Edits to a minibinder against a HicA family toxin

The target was a type II toxin-antitoxin system HicA family toxin from Hymenobacteraceae.

Target sequence: MSNYRWKSPMTSKEVIKELNRNGWDFVSQKGSHKKYRKNGINCIVADHGNNNIPTGTLNSIKKSVSLAESKGEK

Starting binder sequence: MKEDIKVLKEILESLKKAEAKGYYPYLSELYSSEAFIKLMKKLARIAKKGNPIAQKAYEDLQDIKETRNLSLADVIEYVEETIKELEEAAQ

All structures and outcomes were computed predictions, with no experimental confirmation.

Trial 1 changed binder aspartate 74 to tyrosine and glutamate 85 to tryptophan, both in helix 5. Modelling suggested poorer binding than for the template (the best design so far, here the starting one). Asp74 had made a backbone hydrogen bond with target His33, and Glu85 a salt bridge with target Lys30. The variant could not be placed reliably, so its contacts were unknown, but trading acids for bulky rings may have cost both fit and charge pairing.

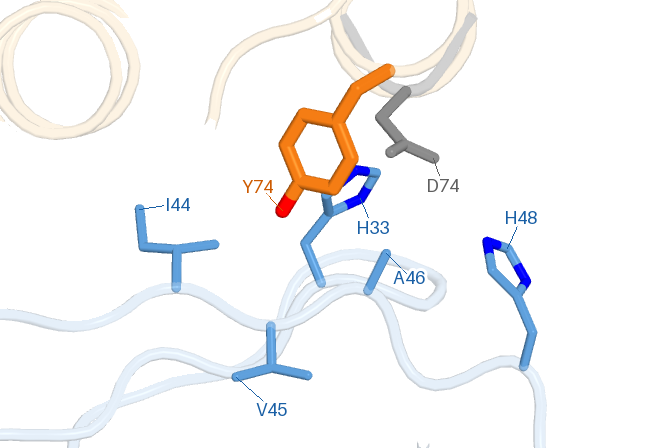
Aspartate 74 to tyrosine, laid onto the earlier design's pose near target His33, Ala46 and His48, with the old side chain gray, the new one orange and target residues blue. Each close-up shows one of several predicted models, with close polar atoms joined by dashes; some don't hold up in repeat predictions, and the text doesn't count them.

In trial 2, asparagine 69 to threonine and serine 71 to threonine, in the binder loop between helices 4 and 5, enhanced predicted affinity. Asn69 had rested against target Ile61. Thr69 kept that contact, reached target Ser60 and hydrogen-bonded to the backbone of target Ile44. Thr71 grazed target Pro54 and Thr57, where serine had made no lasting contact. Threonine offers both a hydroxyl and a methyl group, which plausibly suited this partly polar, partly hydrophobic surface. Both edits entered the template.

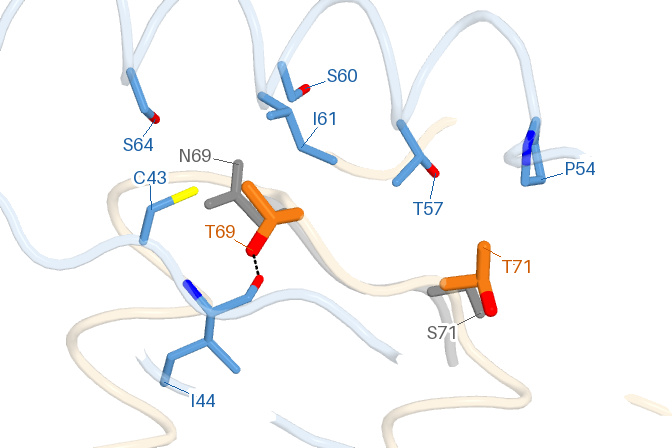
Asparagine 69 to threonine and serine 71 to threonine, with target Ile44, Pro54, Thr57, Ser60 and Ile61.

Trial 3 changed glutamate 19 to alanine in binder helix 1 and tyrosine 26 to serine in a loop, and the variant was predicted to bind far more tightly than the template. Neither position held a stable contact with the target before or after. Elsewhere, binder Leu70 gained contact with target Ile44, and binder Thr71 settled against target Pro54. An indirect effect on the binder's fold or positioning was possible, but the contacts did not explain so large a gain. Both edits were carried forward.

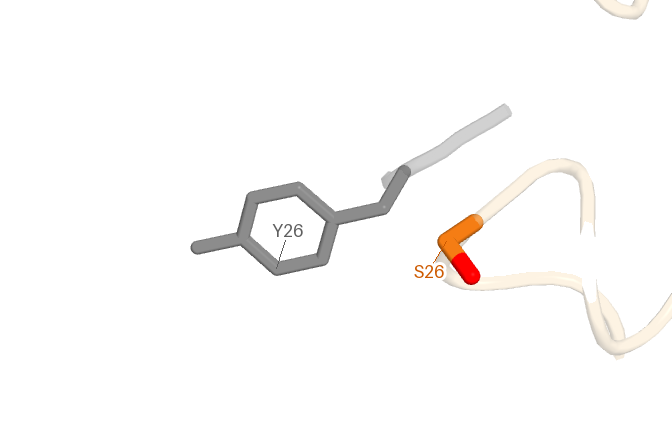
Tyrosine 26 to serine, with no target residue close enough to be drawn.

For trial 4, tyrosine 78 to asparagine and glutamate 85 to leucine in binder helix 5, the computed verdict was greatly reduced binding. Like the tyrosine, Asn78 lay against target Lys30 and His33 and hydrogen-bonded to Lys30, and it added a bond to His33. Leu85, however, lost the salt bridge to Lys30, and the backbone hydrogen bond between binder Asp74 and target His33 disappeared. The added bond apparently could not make up for losing an aromatic ring and a charge pair. The template was kept.

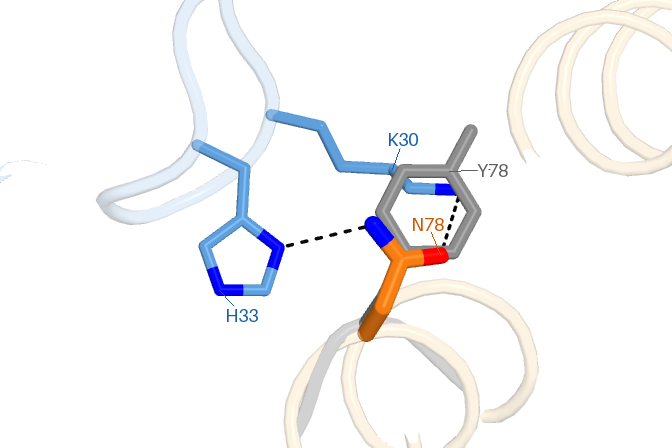
Tyrosine 78 to asparagine, with target Lys30 and His33.

Trial 5 changed isoleucine 64 to valine in helix 4 and glutamate 81 to alanine in helix 5, giving a binder modelled to hold the target far more loosely. Val64 still met target Ile44. Glu81 had lain along target Lys30 and Gly31, whereas alanine reached only Lys30. Binder Asp74 and Glu77 also lost contacts with target His33, suggesting that the shorter side chains seated helix 5 less well. Neither edit was retained.

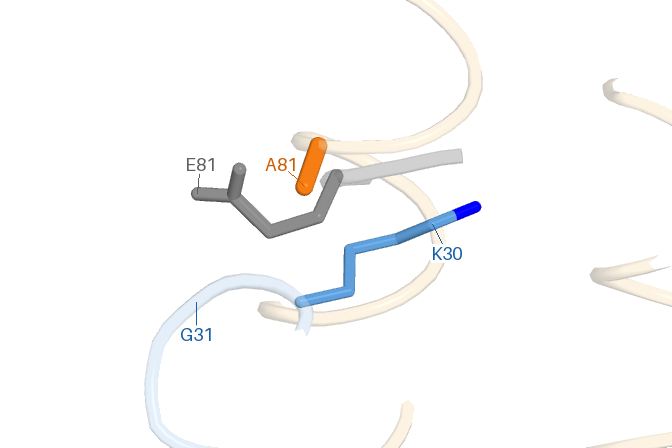
Glutamate 81 to alanine, with target Lys30 and Gly31.

In trial 6, with binder aspartate 63 to glutamate in helix 4 and glutamate 81 to arginine, predicted affinity fell steeply. Glu63 preserved the salt bridge to target Lys35 and the hydrogen bond to target Asn42, but packed less well with the latter. Arg81 still covered target Lys30 and Gly31, though a positive charge beside lysine was probably unfavorable. Binder Thr69 also lost its bond to the target Ile44 backbone. The template stood.

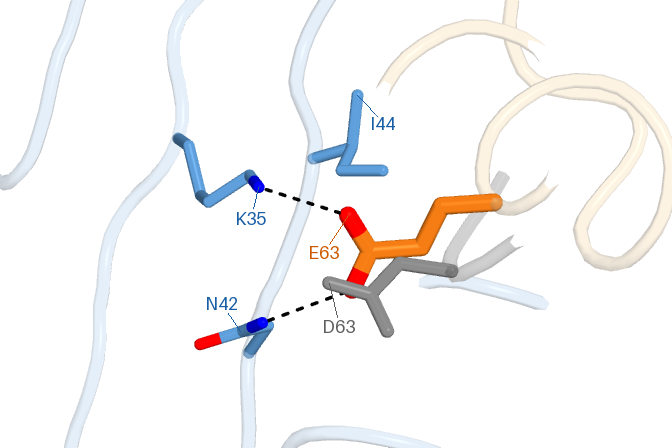
Aspartate 63 to glutamate, with target Lys35, Asn42 and Ile44.

Trial 7 changed binder alanine 57 to glycine in helix 4 and glutamate 85 to lysine. Modelling suggested much poorer binding. Ala57 had only brushed target Lys30, while Glu85 had formed a salt bridge with it. No dependable arrangement of the new complex emerged. Glycine tends to destabilize helices and Lys85 would be expected to repel Lys30, so either edit could have contributed. Both were discarded.

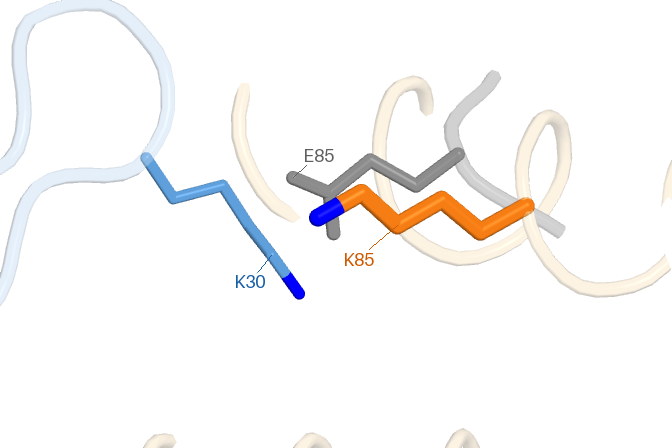
Glutamate 85 to lysine, with target Lys30.

In trial 8, lysine 56 to glutamate and aspartate 63 to leucine, both in binder helix 4, raised predicted affinity. Lys56 had hydrogen-bonded to target Ser28 and, from trial 2, had come near the like charge of target Lys35. Glu56 instead formed a salt bridge with target Lys30. Leu63 gave up the aspartate's salt bridge to Lys35 and hydrogen bond to target Asn42, but nestled against Asn42 and target Ile44. Better charge matching and added hydrophobic contact were both plausible causes. The pair joined the template.

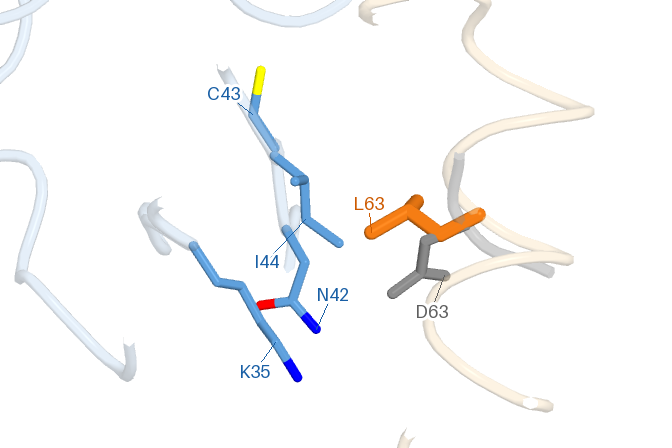
Aspartate 63 to leucine, with target Lys35, Asn42 and Ile44.

Trial 9 changed glutamate 77 to alanine and glutamate 85 to alanine in binder helix 5, and predicted binding was looser than the template's. Glu77 had leaned on target His33, which Ala77 only skimmed, and Ala85 lost both the packing and the salt bridge with target Lys30. Alanine suits helices, so lost reach and charge seemed the likelier cause. The edits were dropped.

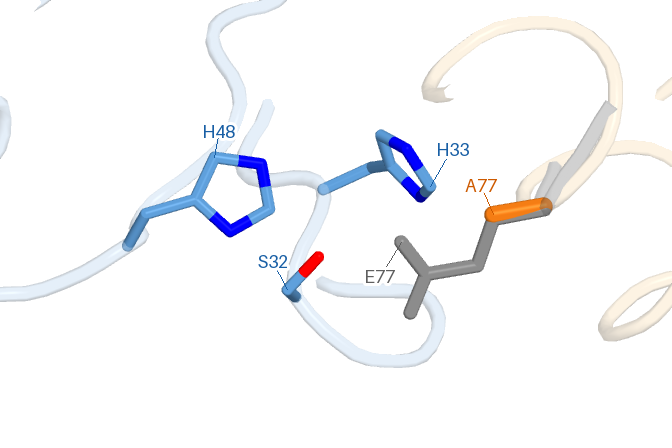
Glutamate 77 to alanine, with target Ser32, His33 and His48.

For trial 10, binder threonine 71 to serine and aspartate 74 to asparagine, the computed verdict was reduced binding. Without the methyl group, Ser71 only grazed target Pro54 and Thr57. Asn74 reproduced the aspartate's backbone hydrogen bond with target His33, contact with Ala46 and hydrogen bond to His48. The cost may have come from thinner packing at Pro54 or from the missing negative charge. The template was unchanged.

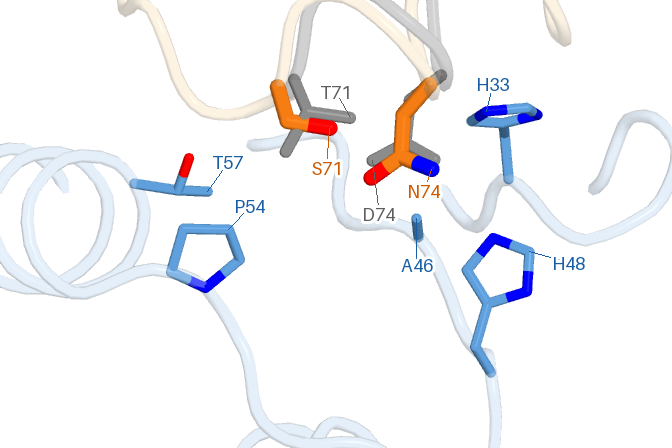
Aspartate 74 to asparagine and threonine 71 to serine, with target His33, Ala46, His48, Pro54 and Thr57.

Trial 11 changed leucine 63 to tyrosine and glutamate 77 to leucine, giving a binder expected to hold the target much more loosely. Tyr63 kept contact with target Ile44, exchanged Asn42 for Cys43 and hydrogen-bonded to target Ser64, while Leu77 lost target His33. Binder Thr69 lost its hold on target Ile44 and Ile61, and the salt bridge from binder Glu56 to target Lys30 broke. The larger ring may have displaced its neighbors. Neither edit was kept.

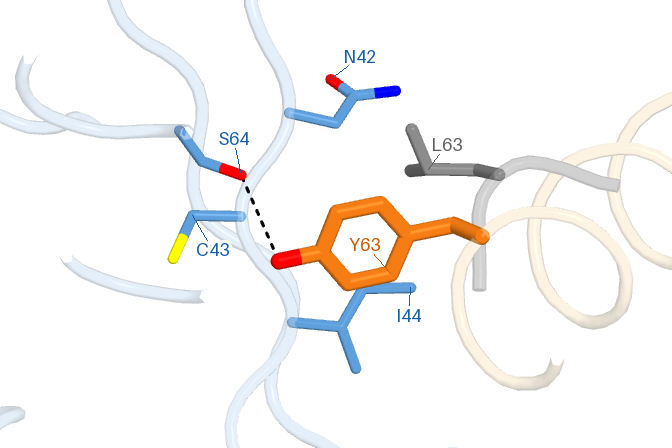
Leucine 63 to tyrosine, with target Asn42, Cys43, Ile44 and Ser64.

In trial 12, with binder isoleucine 53 to valine in helix 4 and glutamate 81 to arginine, predicted affinity dropped sharply. Val53 lost the isoleucine's faint contact with target Lys30. Arg81 again spanned target Lys30 and Gly31, but binder Glu85 no longer packed against that lysine. Together with trial 6, this pointed to positive charge at position 81 as a liability, although arginine was never tested alone. The template remained.

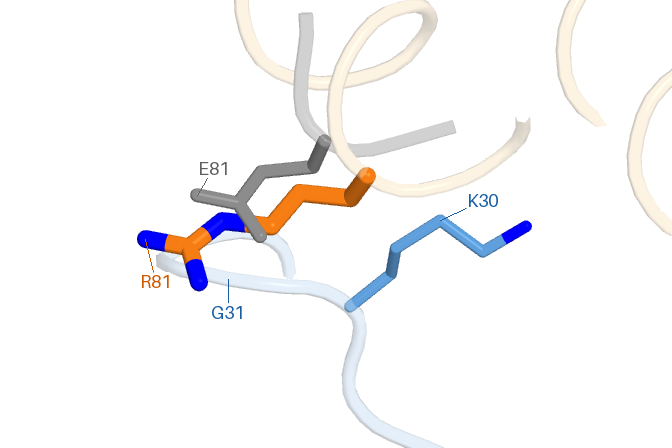
Glutamate 81 to arginine, with target Lys30 and Gly31.

Trial 13 changed arginine 68 to tryptophan in the binder loop and glutamate 81 to lysine. Modelling suggested far poorer binding. The backbone hydrogen bond at position 68 moved from target Ser60 to Thr57, and binder Thr69 lost contact with target Ser60 and Ile61, as though the loop had shifted. Lys81 kept the glutamate's contacts but put a like charge beside target Lys30, whose salt bridge with binder Glu56 vanished. Both edits were set aside.

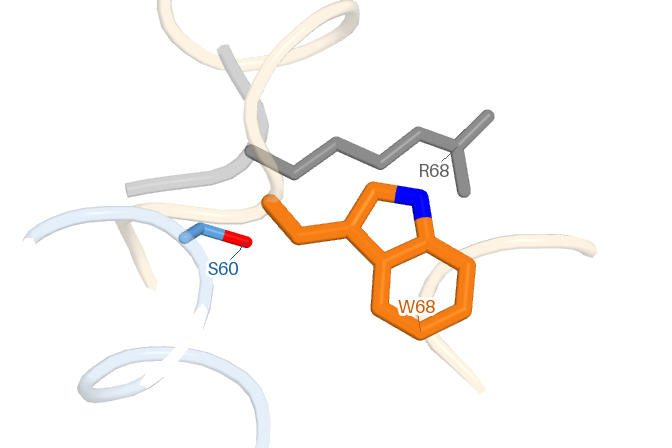
Arginine 68 to tryptophan, with target Ser60.

In trial 14, binder isoleucine 53 to leucine and aspartate 74 to glutamate were roughly neutral for predicted affinity. Leu53 lost the slight contact with target Lys30. Glu74 preserved the interactions with target His33, Ala46 and His48 and lay more closely against His48, while the salt bridge from binder Glu56 to Lys30 was lost. Position 74 thus appeared to tolerate a longer acid. The template was retained.

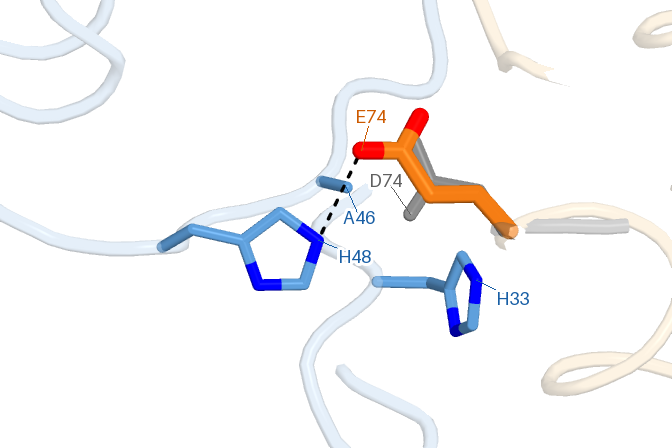
Aspartate 74 to glutamate, with target His33, Ala46 and His48.

Trial 15 changed leucine 70 to phenylalanine in the binder loop and glutamate 81 to aspartate, and predicted binding was far looser than the template's. Phe70 touched target His33, Ile44, Val45 and Ala46, just as leucine had. Asp81 kept its charge but no longer reached target Gly31, and binder Asp74 lost its backbone bond with His33. Crowding by the ring or the shorter reach of aspartate could have been responsible. Neither edit was adopted.

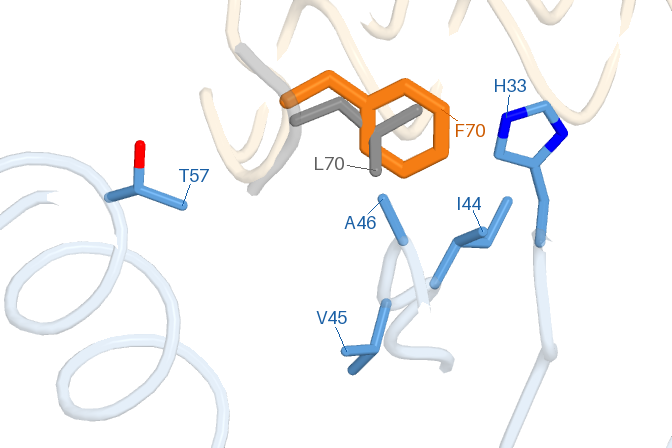
Leucine 70 to phenylalanine, with target His33, Ile44, Val45 and Ala46.

For trial 16, binder tyrosine 78 to threonine and glutamate 81 to threonine, the computed verdict was strongly reduced binding. Thr78 hydrogen-bonded to target His33 but gave up the tyrosine's packing and its bond to target Lys30, and Thr81 fell short of target Gly31. Binder Thr71 and Asp74 also lost contacts. Short, branched side chains probably covered this surface poorly and may have weakened helix 5. The template stood.

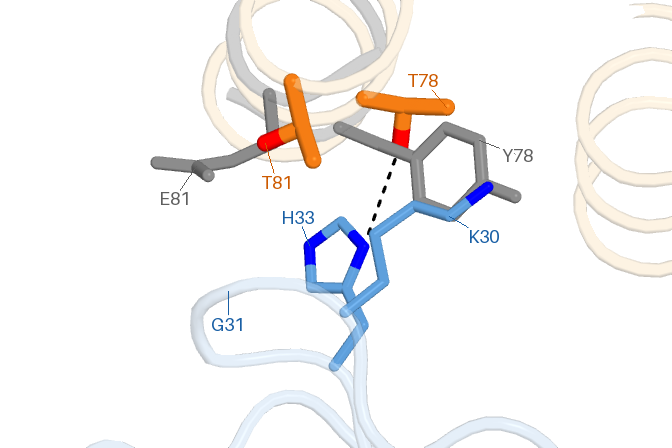
Tyrosine 78 to threonine and glutamate 81 to threonine, with target Lys30, Gly31 and His33.

Trial 17 changed leucine 63 to aspartate and threonine 69 to alanine, giving a binder predicted to hold the target far more weakly. Asp63 hydrogen-bonded to target Asn42, but lost the leucine's contact with target Ile44 without regaining the original salt bridge to Lys35. Ala69, lacking a hydroxyl, lost the bond to the Ile44 backbone and only brushed target Ser60 and Ile61. Both changes loosened contact with Ile44, a likely source of the penalty, and both were discarded.

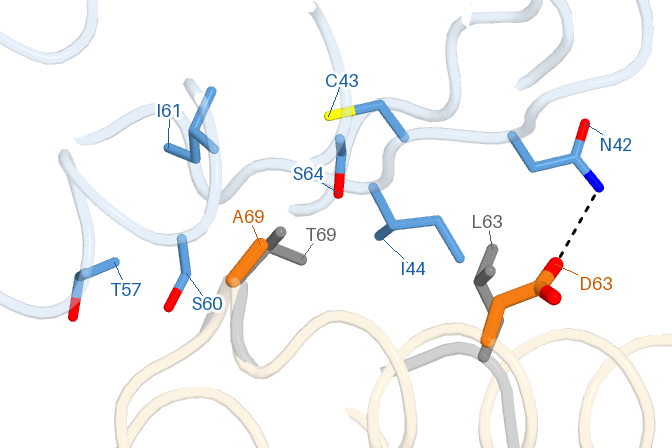
Threonine 69 to alanine and leucine 63 to aspartate, with target Asn42, Ile44, Ser60 and Ile61.

In trial 18, with binder aspartate 60 to glutamate in helix 4 and glutamate 81 to glutamine, predicted affinity stayed about the same. Glu60 kept the salt bridge with target Lys35 and the contact with target Ile44. Gln81 still spanned target Lys30 and Gly31, although binder Tyr78 lost its bond to Lys30 and binder Leu70 its contact with Ile44. Position 81 therefore seemed to need a side chain of glutamate's length without positive charge, more than it needed an acid. The template was kept.

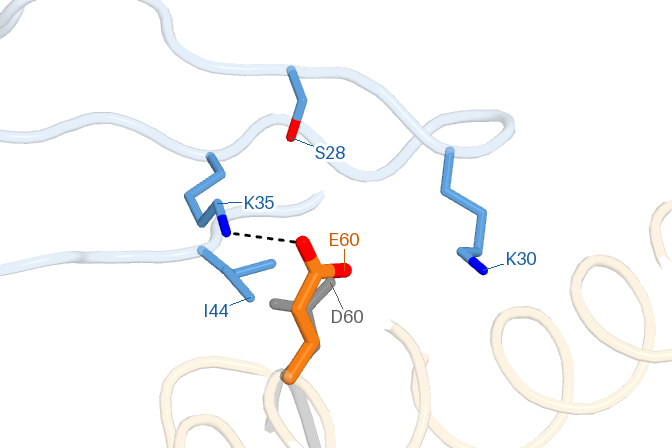
Aspartate 60 to glutamate, with target Lys30, Lys35 and Ile44.

The best design overall was the template from trial 8, which had a confidently modelled interface and far better predicted binding than the start. It carried glutamate 19 to alanine, tyrosine 26 to serine, lysine 56 to glutamate, aspartate 63 to leucine, asparagine 69 to threonine and serine 71 to threonine.

Final binder sequence: MKEDIKVLKEILESLKKAAAKGYYPSLSELYSSEAFIKLMKKLARIAKKGNPIAQEAYEDLQLIKETRTLTLADVIEYVEETIKELEEAAQ

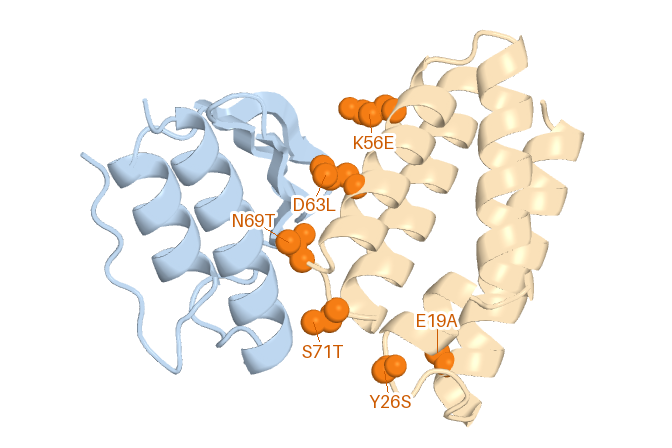
The whole final complex, with the target pale blue, the binder pale orange and side chains that differ from the start as orange spheres.

Because edits were paired, preferences at single positions remained inferences. The predictions favored acids facing the target's lysines: binder Glu56 and Glu85 at Lys30, and aspartate or glutamate at binder position 60 for Lys35. Around target Ile44 they favored medium-sized aliphatic side chains, namely binder Leu63, Ile64 and Leu70, with Thr69 bonding to the target backbone and Thr71 meeting target Pro54. Along target Lys30, Gly31 and His33, they favored an acid at binder position 74, Glu77, the ring of Tyr78, and glutamate or glutamine at 81. Binder Ala19 and Ser26 were favored together, away from the interface. The designs predicted to fare worse suggested avoiding positive charge near target Lys30, shorter side chains at binder positions 78 and 81, replacement of Glu85, and bulky rings at 63, 68, 70 and 74.